Designing a nanobody against a Nocardioides immunity protein

The target is a contact-dependent growth inhibition system immunity protein from Nocardioides, possibly just one domain of it: MSAFELLGGAYFYQTWSYDYPTPEAVVTHFLDDEPESVVELLTEVDRFIASDLSESQLDDVLDKAGFCYSPRLDGRTNRGWLEVVAAMSARHVLRLPPEHD

The starting binder is a nanobody, with each chain numbered sequentially: QVQLQESGGGLVQAGGSLRLSCAASGRNFRIYEMGWFRKAPGKEREFVAAIDVIIGEIYYADSVKGRFAFSRDNAKNTVYLQMNSLKPEDTAVYYCVALVINIDNPDEPYAFVYWGQGTQVTVSS

Every structure and binding verdict here is a prediction from a modeled interface, not a measurement.

Design 1. Q: The binder's Ile101, in CDR3, rests against the target's Leu42 and Asp46. What does I101W do? A: The calculation strongly disfavors it, and the starting design remains the current lead. No reliable binding pose emerges. The bulky indole probably fits poorly where a compact, branched side chain lies against the helix.

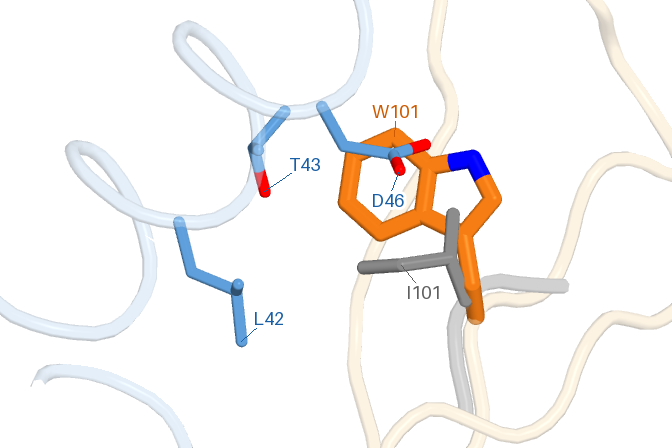
I101W is shown with the old side chain in gray, the new one in orange and the target's Leu42, Thr43 and Asp46 in blue. Throughout, dashed lines are the polar contacts of just the one model drawn; the description keeps to bonds found in a majority of the models.

Design 2. Q: In the binder's CDR2, Asp52 touches the target's Ala87. How does reversing its charge with D52K fare? A: It is heavily disfavored, and the model cannot place the binder with confidence. Lysine is longer and would bring a positive charge near the target's Arg91, so crowding and repulsion are both plausible.

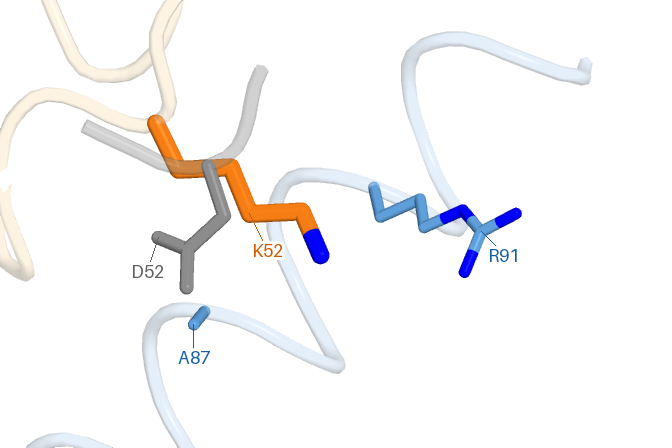
D52K is shown beside the target's Ala87 and Arg91.

Design 3. Q: The binder's Ile31, in CDR1, has no lasting contact with the target. What follows from I31L? A: The calculation strongly favors it, and this design becomes the current lead. Leu31 makes no lasting contact either, while the binder's Ile55 loses the target's Glu83 and the binder's Leu99 loses the target's Leu42. The contacts do not explain the gain, though moving the side chain's branch may help the loop settle.

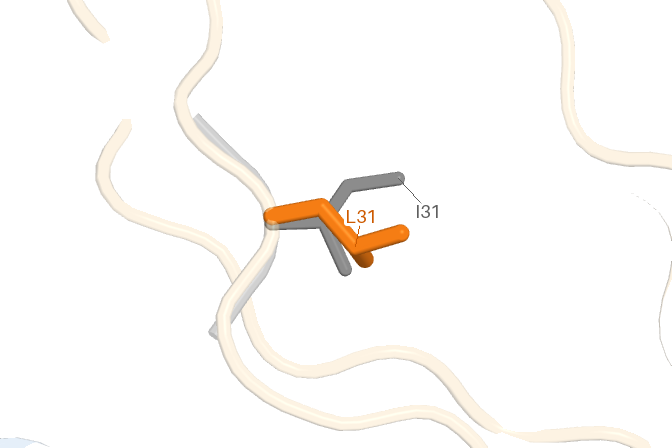
I31L is shown, with no target residue close enough to draw.

Design 4. Q: The binder's Tyr32, in CDR1, lies against the target's Leu42, Asp46, Ala86 and Ala90 and hydrogen-bonds to Asp46. Its Leu99, in CDR3, meets the target's Ala90, Val93 and Leu94. What happens with Y32M and L99F together? A: The pair is sharply disfavored, yielding no dependable pose. Methionine gives up the ring and its hydroxyl, while phenylalanine adds rigid bulk. This design cannot divide the blame between them.

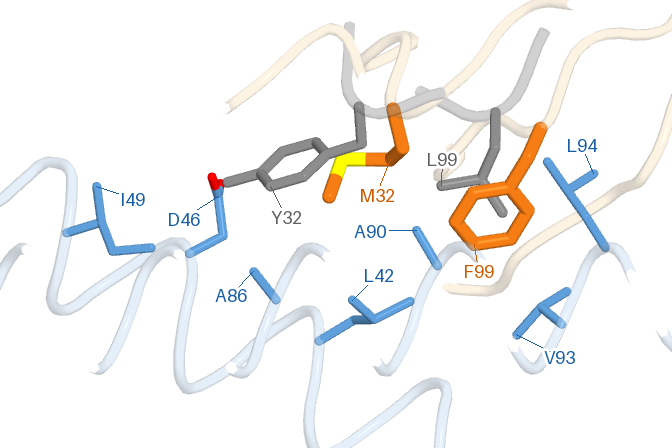
Y32M and L99F are shown among the target's Leu42, Asp46, Ala86, Ala90, Val93 and Leu94.

Design 5. Q: The binder's Glu57, in CDR2, forms a salt bridge with the target's Arg91. How is E57T received? A: It is disfavored by a wide margin. Thr57 has no stable contact with the target, although the binder's framework Phe37 picks up the target's Leu94. Threonine is short and neutral, so losing the reach and charge for that bridge is the likely cost.

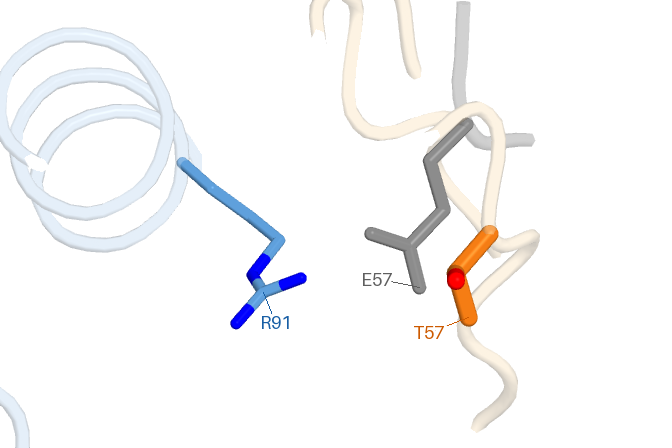
E57T is shown near the target's Arg91.

Design 6. Q: The binder's Ile54, in CDR2, leans on the target's Glu83, and its Ile101 on the target's Leu42 and Asp46. What comes of combining I54E and I101L? A: The calculation strongly disfavors the combination and finds no convincing pose. Glu54 would put one acid beside another, and Leu101 reshapes a hydrophobic contact. Either could be responsible.

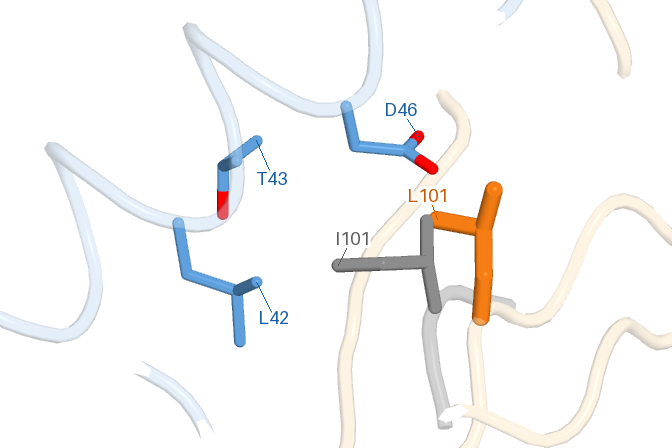
I101L, laid onto the earlier design's pose, is shown with the target's Leu42, Thr43 and Asp46.

Design 7. Q: The binder's Asn105, in CDR3, makes no persistent contact with the target. What is the effect of N105D? A: The calculation is essentially indifferent, and the current lead stays. Asp105 also stays clear of the target, which probably explains why a new charge on a similarly sized side chain matters so little.

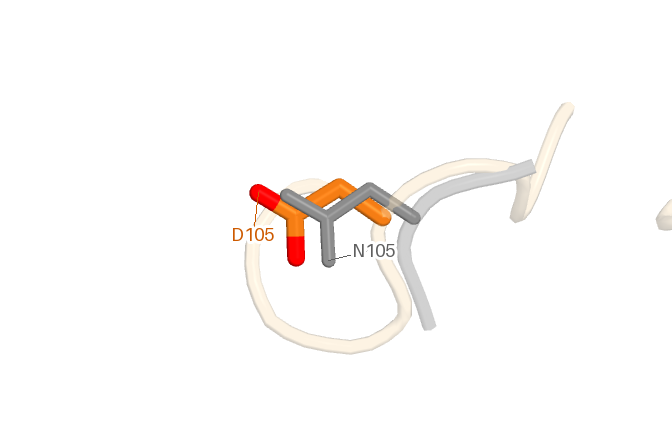
N105D is shown, with no target residue within drawing distance.

Design 8. Q: The binder's Gly56, in CDR2, has no regular contact with the target. How does G56D turn out? A: It is heavily disfavored, and the binder's placement becomes uncertain. No lost contact at this position accounts for that. Glycine permits backbone angles that other residues resist, so it may support the turn between the binder's Ile55 and Glu57.

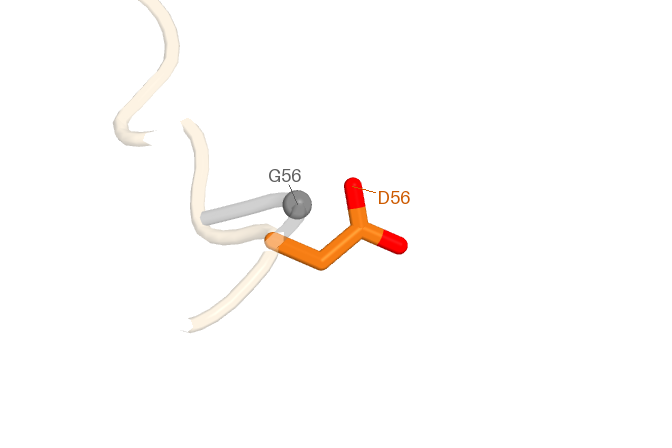
G56D is laid onto the earlier design's pose, with no target residue near enough to draw.

Design 9. Q: The binder's Glu33, in CDR1, contacts the target's Ala90, Arg91 and Leu94 and hydrogen-bonds to the Arg91 backbone. What does shortening it with E33D do? A: The substitution is strongly disfavored, with no trustworthy pose. Keeping the charge is not enough. Aspartate probably offers too little carbon for packing and holds its carboxylate awkwardly against a largely nonpolar patch.

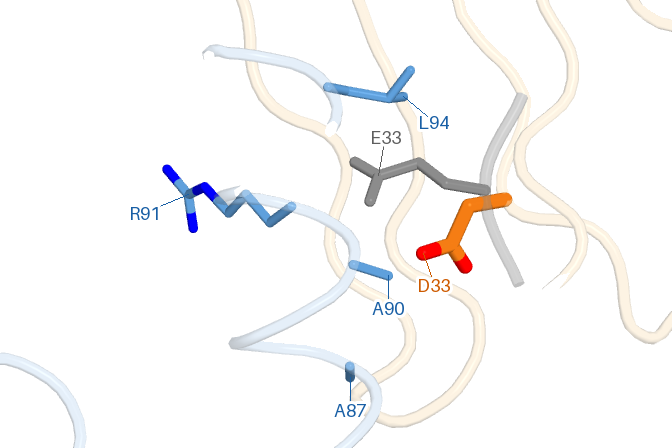
E33D, laid onto the earlier design's pose, is shown with the target's Ala87, Ala90, Arg91 and Leu94.

Design 10. Q: The binder's Tyr32 spans the target's Leu42, Asp46, Ala86 and Ala90, while its Glu33 meets the target's Ala90, Arg91 and Leu94. What about Y32R with E33W? A: The calculation disfavors them severely. Arg32 keeps only Ala86, forming no salt bridge with Asp46, and Trp33 keeps only Leu94. Both hydrogen bonds vanish, and the binder's Ile54 and Ile55 lose the target's Glu83 and Val84, respectively. The larger side chains may unseat the loops, though neither is tested alone.

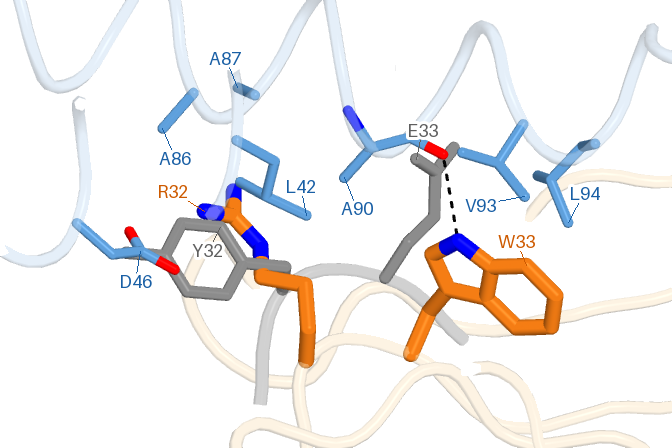
Y32R and E33W are shown near the target's Leu42, Asp46, Ala86, Ala90 and Leu94.

Design 11. Q: The binder's Asp52 sits against the target's Ala87. How does an aromatic ring fare there, with D52F? A: It is strongly disfavored, leaving no credible pose. Lysine and phenylalanine both add size and remove the negative charge, so this spot near the target's Arg91 seems to suit a small acid.

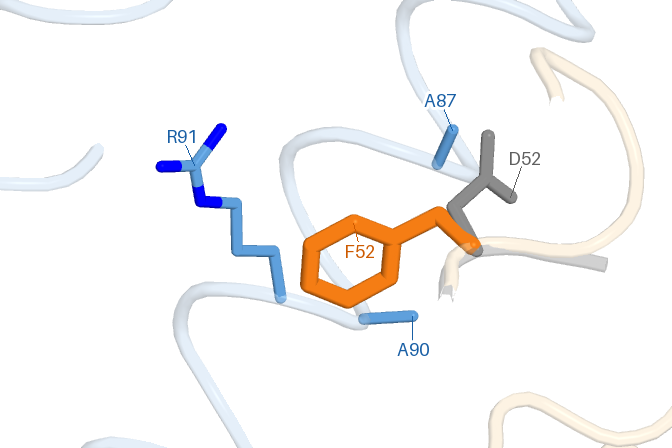
D52F, laid onto the earlier design's pose, is shown beside the target's Ala87, Ala90 and Arg91.

Design 12. Q: The binder's Ile101 touches the target's Leu42 and Asp46. What does I101L do by itself? A: Again the calculation comes down heavily against it, with no settled pose. Leucine matches isoleucine in size, so this result and the tryptophan one together suggest that shape matters, particularly branching next to the backbone. I101L alone could account for design 6, leaving the effect of I54E unknown.

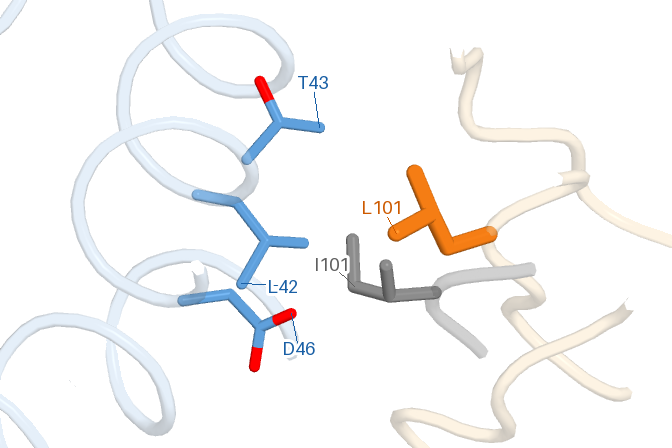
I101L is shown against the target's Leu42, Thr43 and Asp46.

Design 13. Q: The binder's Ile55, in CDR2, covers the target's Val84 and Ala87. What results from I55P? A: It is sharply disfavored, and no pose is predicted with confidence. Proline has less hydrophobic reach and restricts the backbone, so it may both weaken the packing and distort the turn.

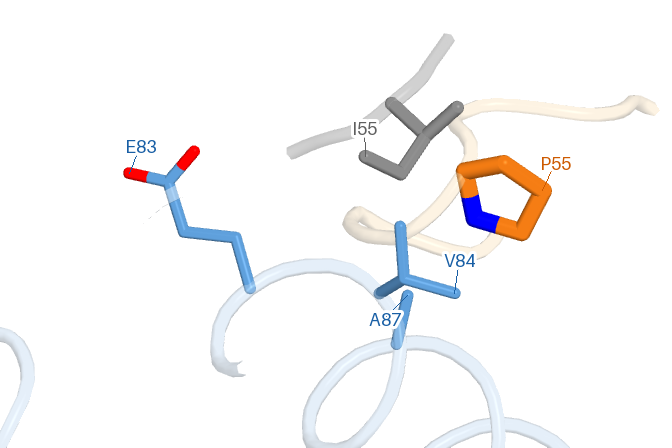
I55P, laid onto the earlier design's pose, is shown with the target's Glu83, Val84 and Ala87.

Design 14. Q: In the binder's CDR3, Val100 has no consistent target contact, and Ala111 only grazes the target's Val39, Leu42 and Thr43. How do V100A and A111V fare together? A: The calculation plainly favors the pair, which is carried forward in the current lead. Ala100 stays off the target, while Val111 nestles against Val39 and Leu42. The binder's Phe37 gains the target's Leu94, its Val113 loses that residue, and its Ile101 loses Leu42. Fuller hydrophobic packing at 111 is a plausible cause, but the substitutions are not separated.

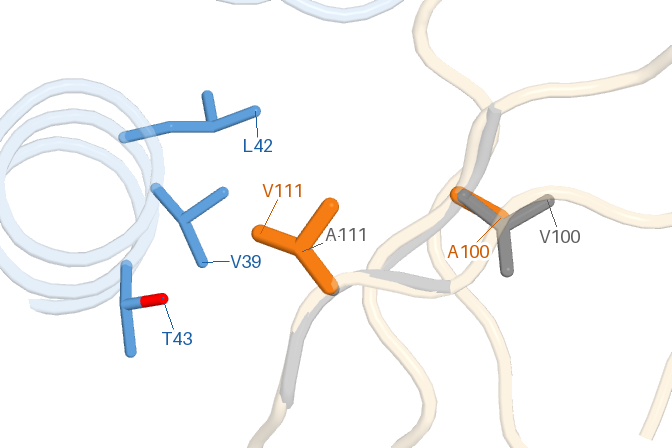
V100A and A111V are shown with the target's Val39, Leu42 and Thr43.

Design 15. Q: The binder's Val111 now lies against the target's Val39 and Leu42. What does the similarly shaped threonine do, in V111T? A: It is disfavored by a large margin. Thr111 keeps both contacts, but the binder's Tyr32, Phe37 and Ile55 lose the target's Ala90, Leu94 and Val84, respectively, while the binder's Val113 regains Leu94. Burying a hydroxyl against nonpolar residues is the probable penalty.

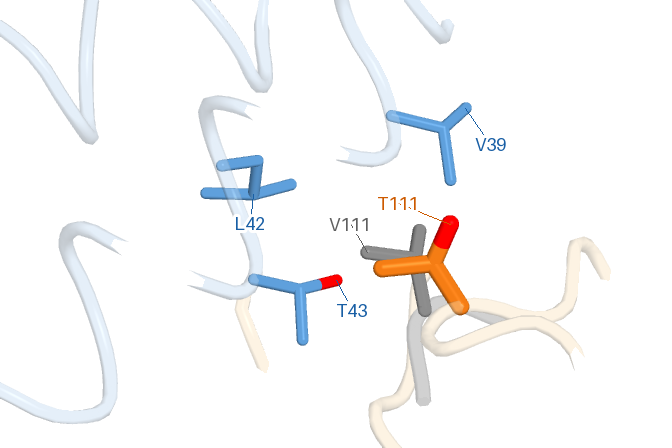
V111T is shown beside the target's Val39, Leu42 and Thr43.

Design 16. Q: The binder's Leu99 rests on the target's Ala90 and Val93. What happens with L99F alone? A: The calculation strongly disfavors it and gives no reliable pose. The flat ring is probably too large or rigid for this site. L99F may therefore explain design 4, so Y32M cannot be judged separately.

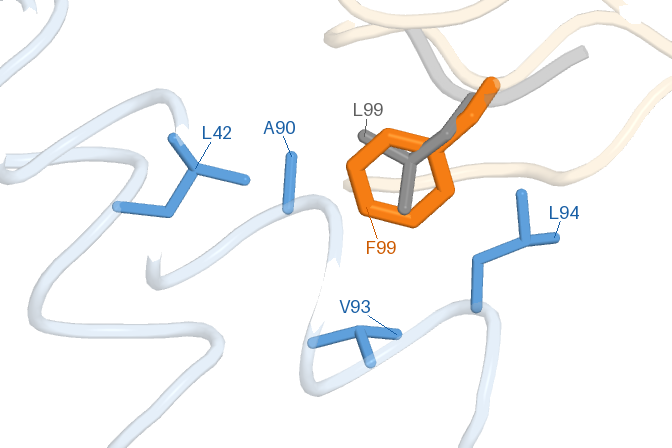
L99F is shown among the target's Leu42, Ala90, Val93 and Leu94.

Design 17. Q: In the binder's CDR1, Phe29 has no lasting target contact, while Glu33 touches the target's Arg91 and Leu94 and hydrogen-bonds to the Arg91 backbone. What do F29Y and E33I do together? A: They are clearly favored and join the current lead. Tyr29 remains away from the target. Ile33 gives up the hydrogen bond but contacts the target's Ala90, Arg91, Leu94 and Leu96. The binder's framework Phe47 gains the target's Leu96 and Pro97, and the binder's Asp52 forms a salt bridge with Arg91, while its Phe37 and Val97 lose Leu94. A medium-sized hydrophobic residue seems to suit this patch, though F29Y may share the credit.

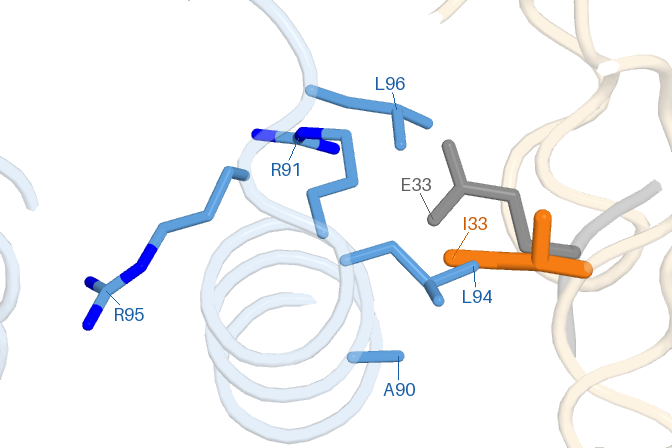
E33I is shown with the target's Ala90, Arg91, Leu94, Arg95 and Leu96.

The best design overall carries F29Y, I31L, E33I, V100A and A111V. It is strongly favored over the start, and its predicted interface is confident: QVQLQESGGGLVQAGGSLRLSCAASGRNYRLYIMGWFRKAPGKEREFVAAIDVIIGEIYYADSVKGRFAFSRDNAKNTVYLQMNSLKPEDTAVYYCVALAINIDNPDEPYVFVYWGQGTQVTVSS

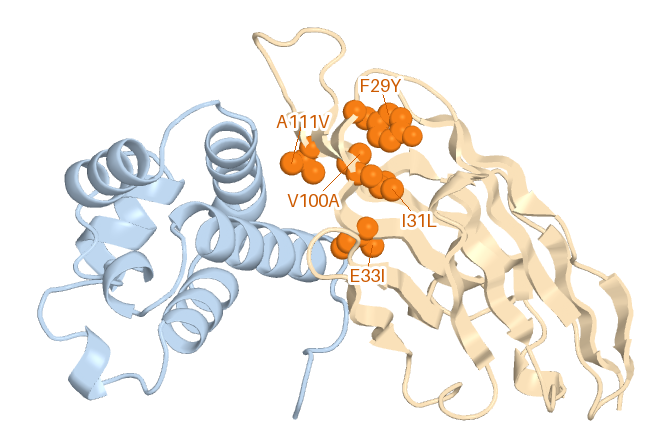
The final complex is shown with the target in pale blue, the binder in pale orange and the side chains that differ from the start as orange spheres.

What does this target want from a binder? The predictions favor closely fitted, nonpolar side chains against its helices. The binder's Ile33 and Leu99 share the patch around the target's Ala90 and Leu94, with the binder's Val113 and Phe47 extending the coverage toward the target's Leu96 and Pro97. The binder's Val111 covers the target's Val39 and Leu42, and its Ile54 and Ile55 cover the target's Glu83, Val84 and Ala87.

Two charged target residues organize the polar contacts. Asp46 takes a salt bridge from the binder's Arg30, a hydrogen bond from Tyr32 and packing from Ile101. Arg91 pairs with the binder's small, acidic Asp52 and hydrogen-bonds to its Tyr59. The binder's Glu57 is favored over threonine while it bridges to Arg91, but it ends up near the target's like-charged Glu99, so its final value is less certain.

Away from the target, the predictions favor leucine at binder position 31 and glycine at 56, and tolerate aspartate at 105. They argue against phenylalanine at 99, tryptophan or leucine at 101, larger nonacidic residues at 52, aspartate at 33, proline at 55 and a hydroxyl at 111.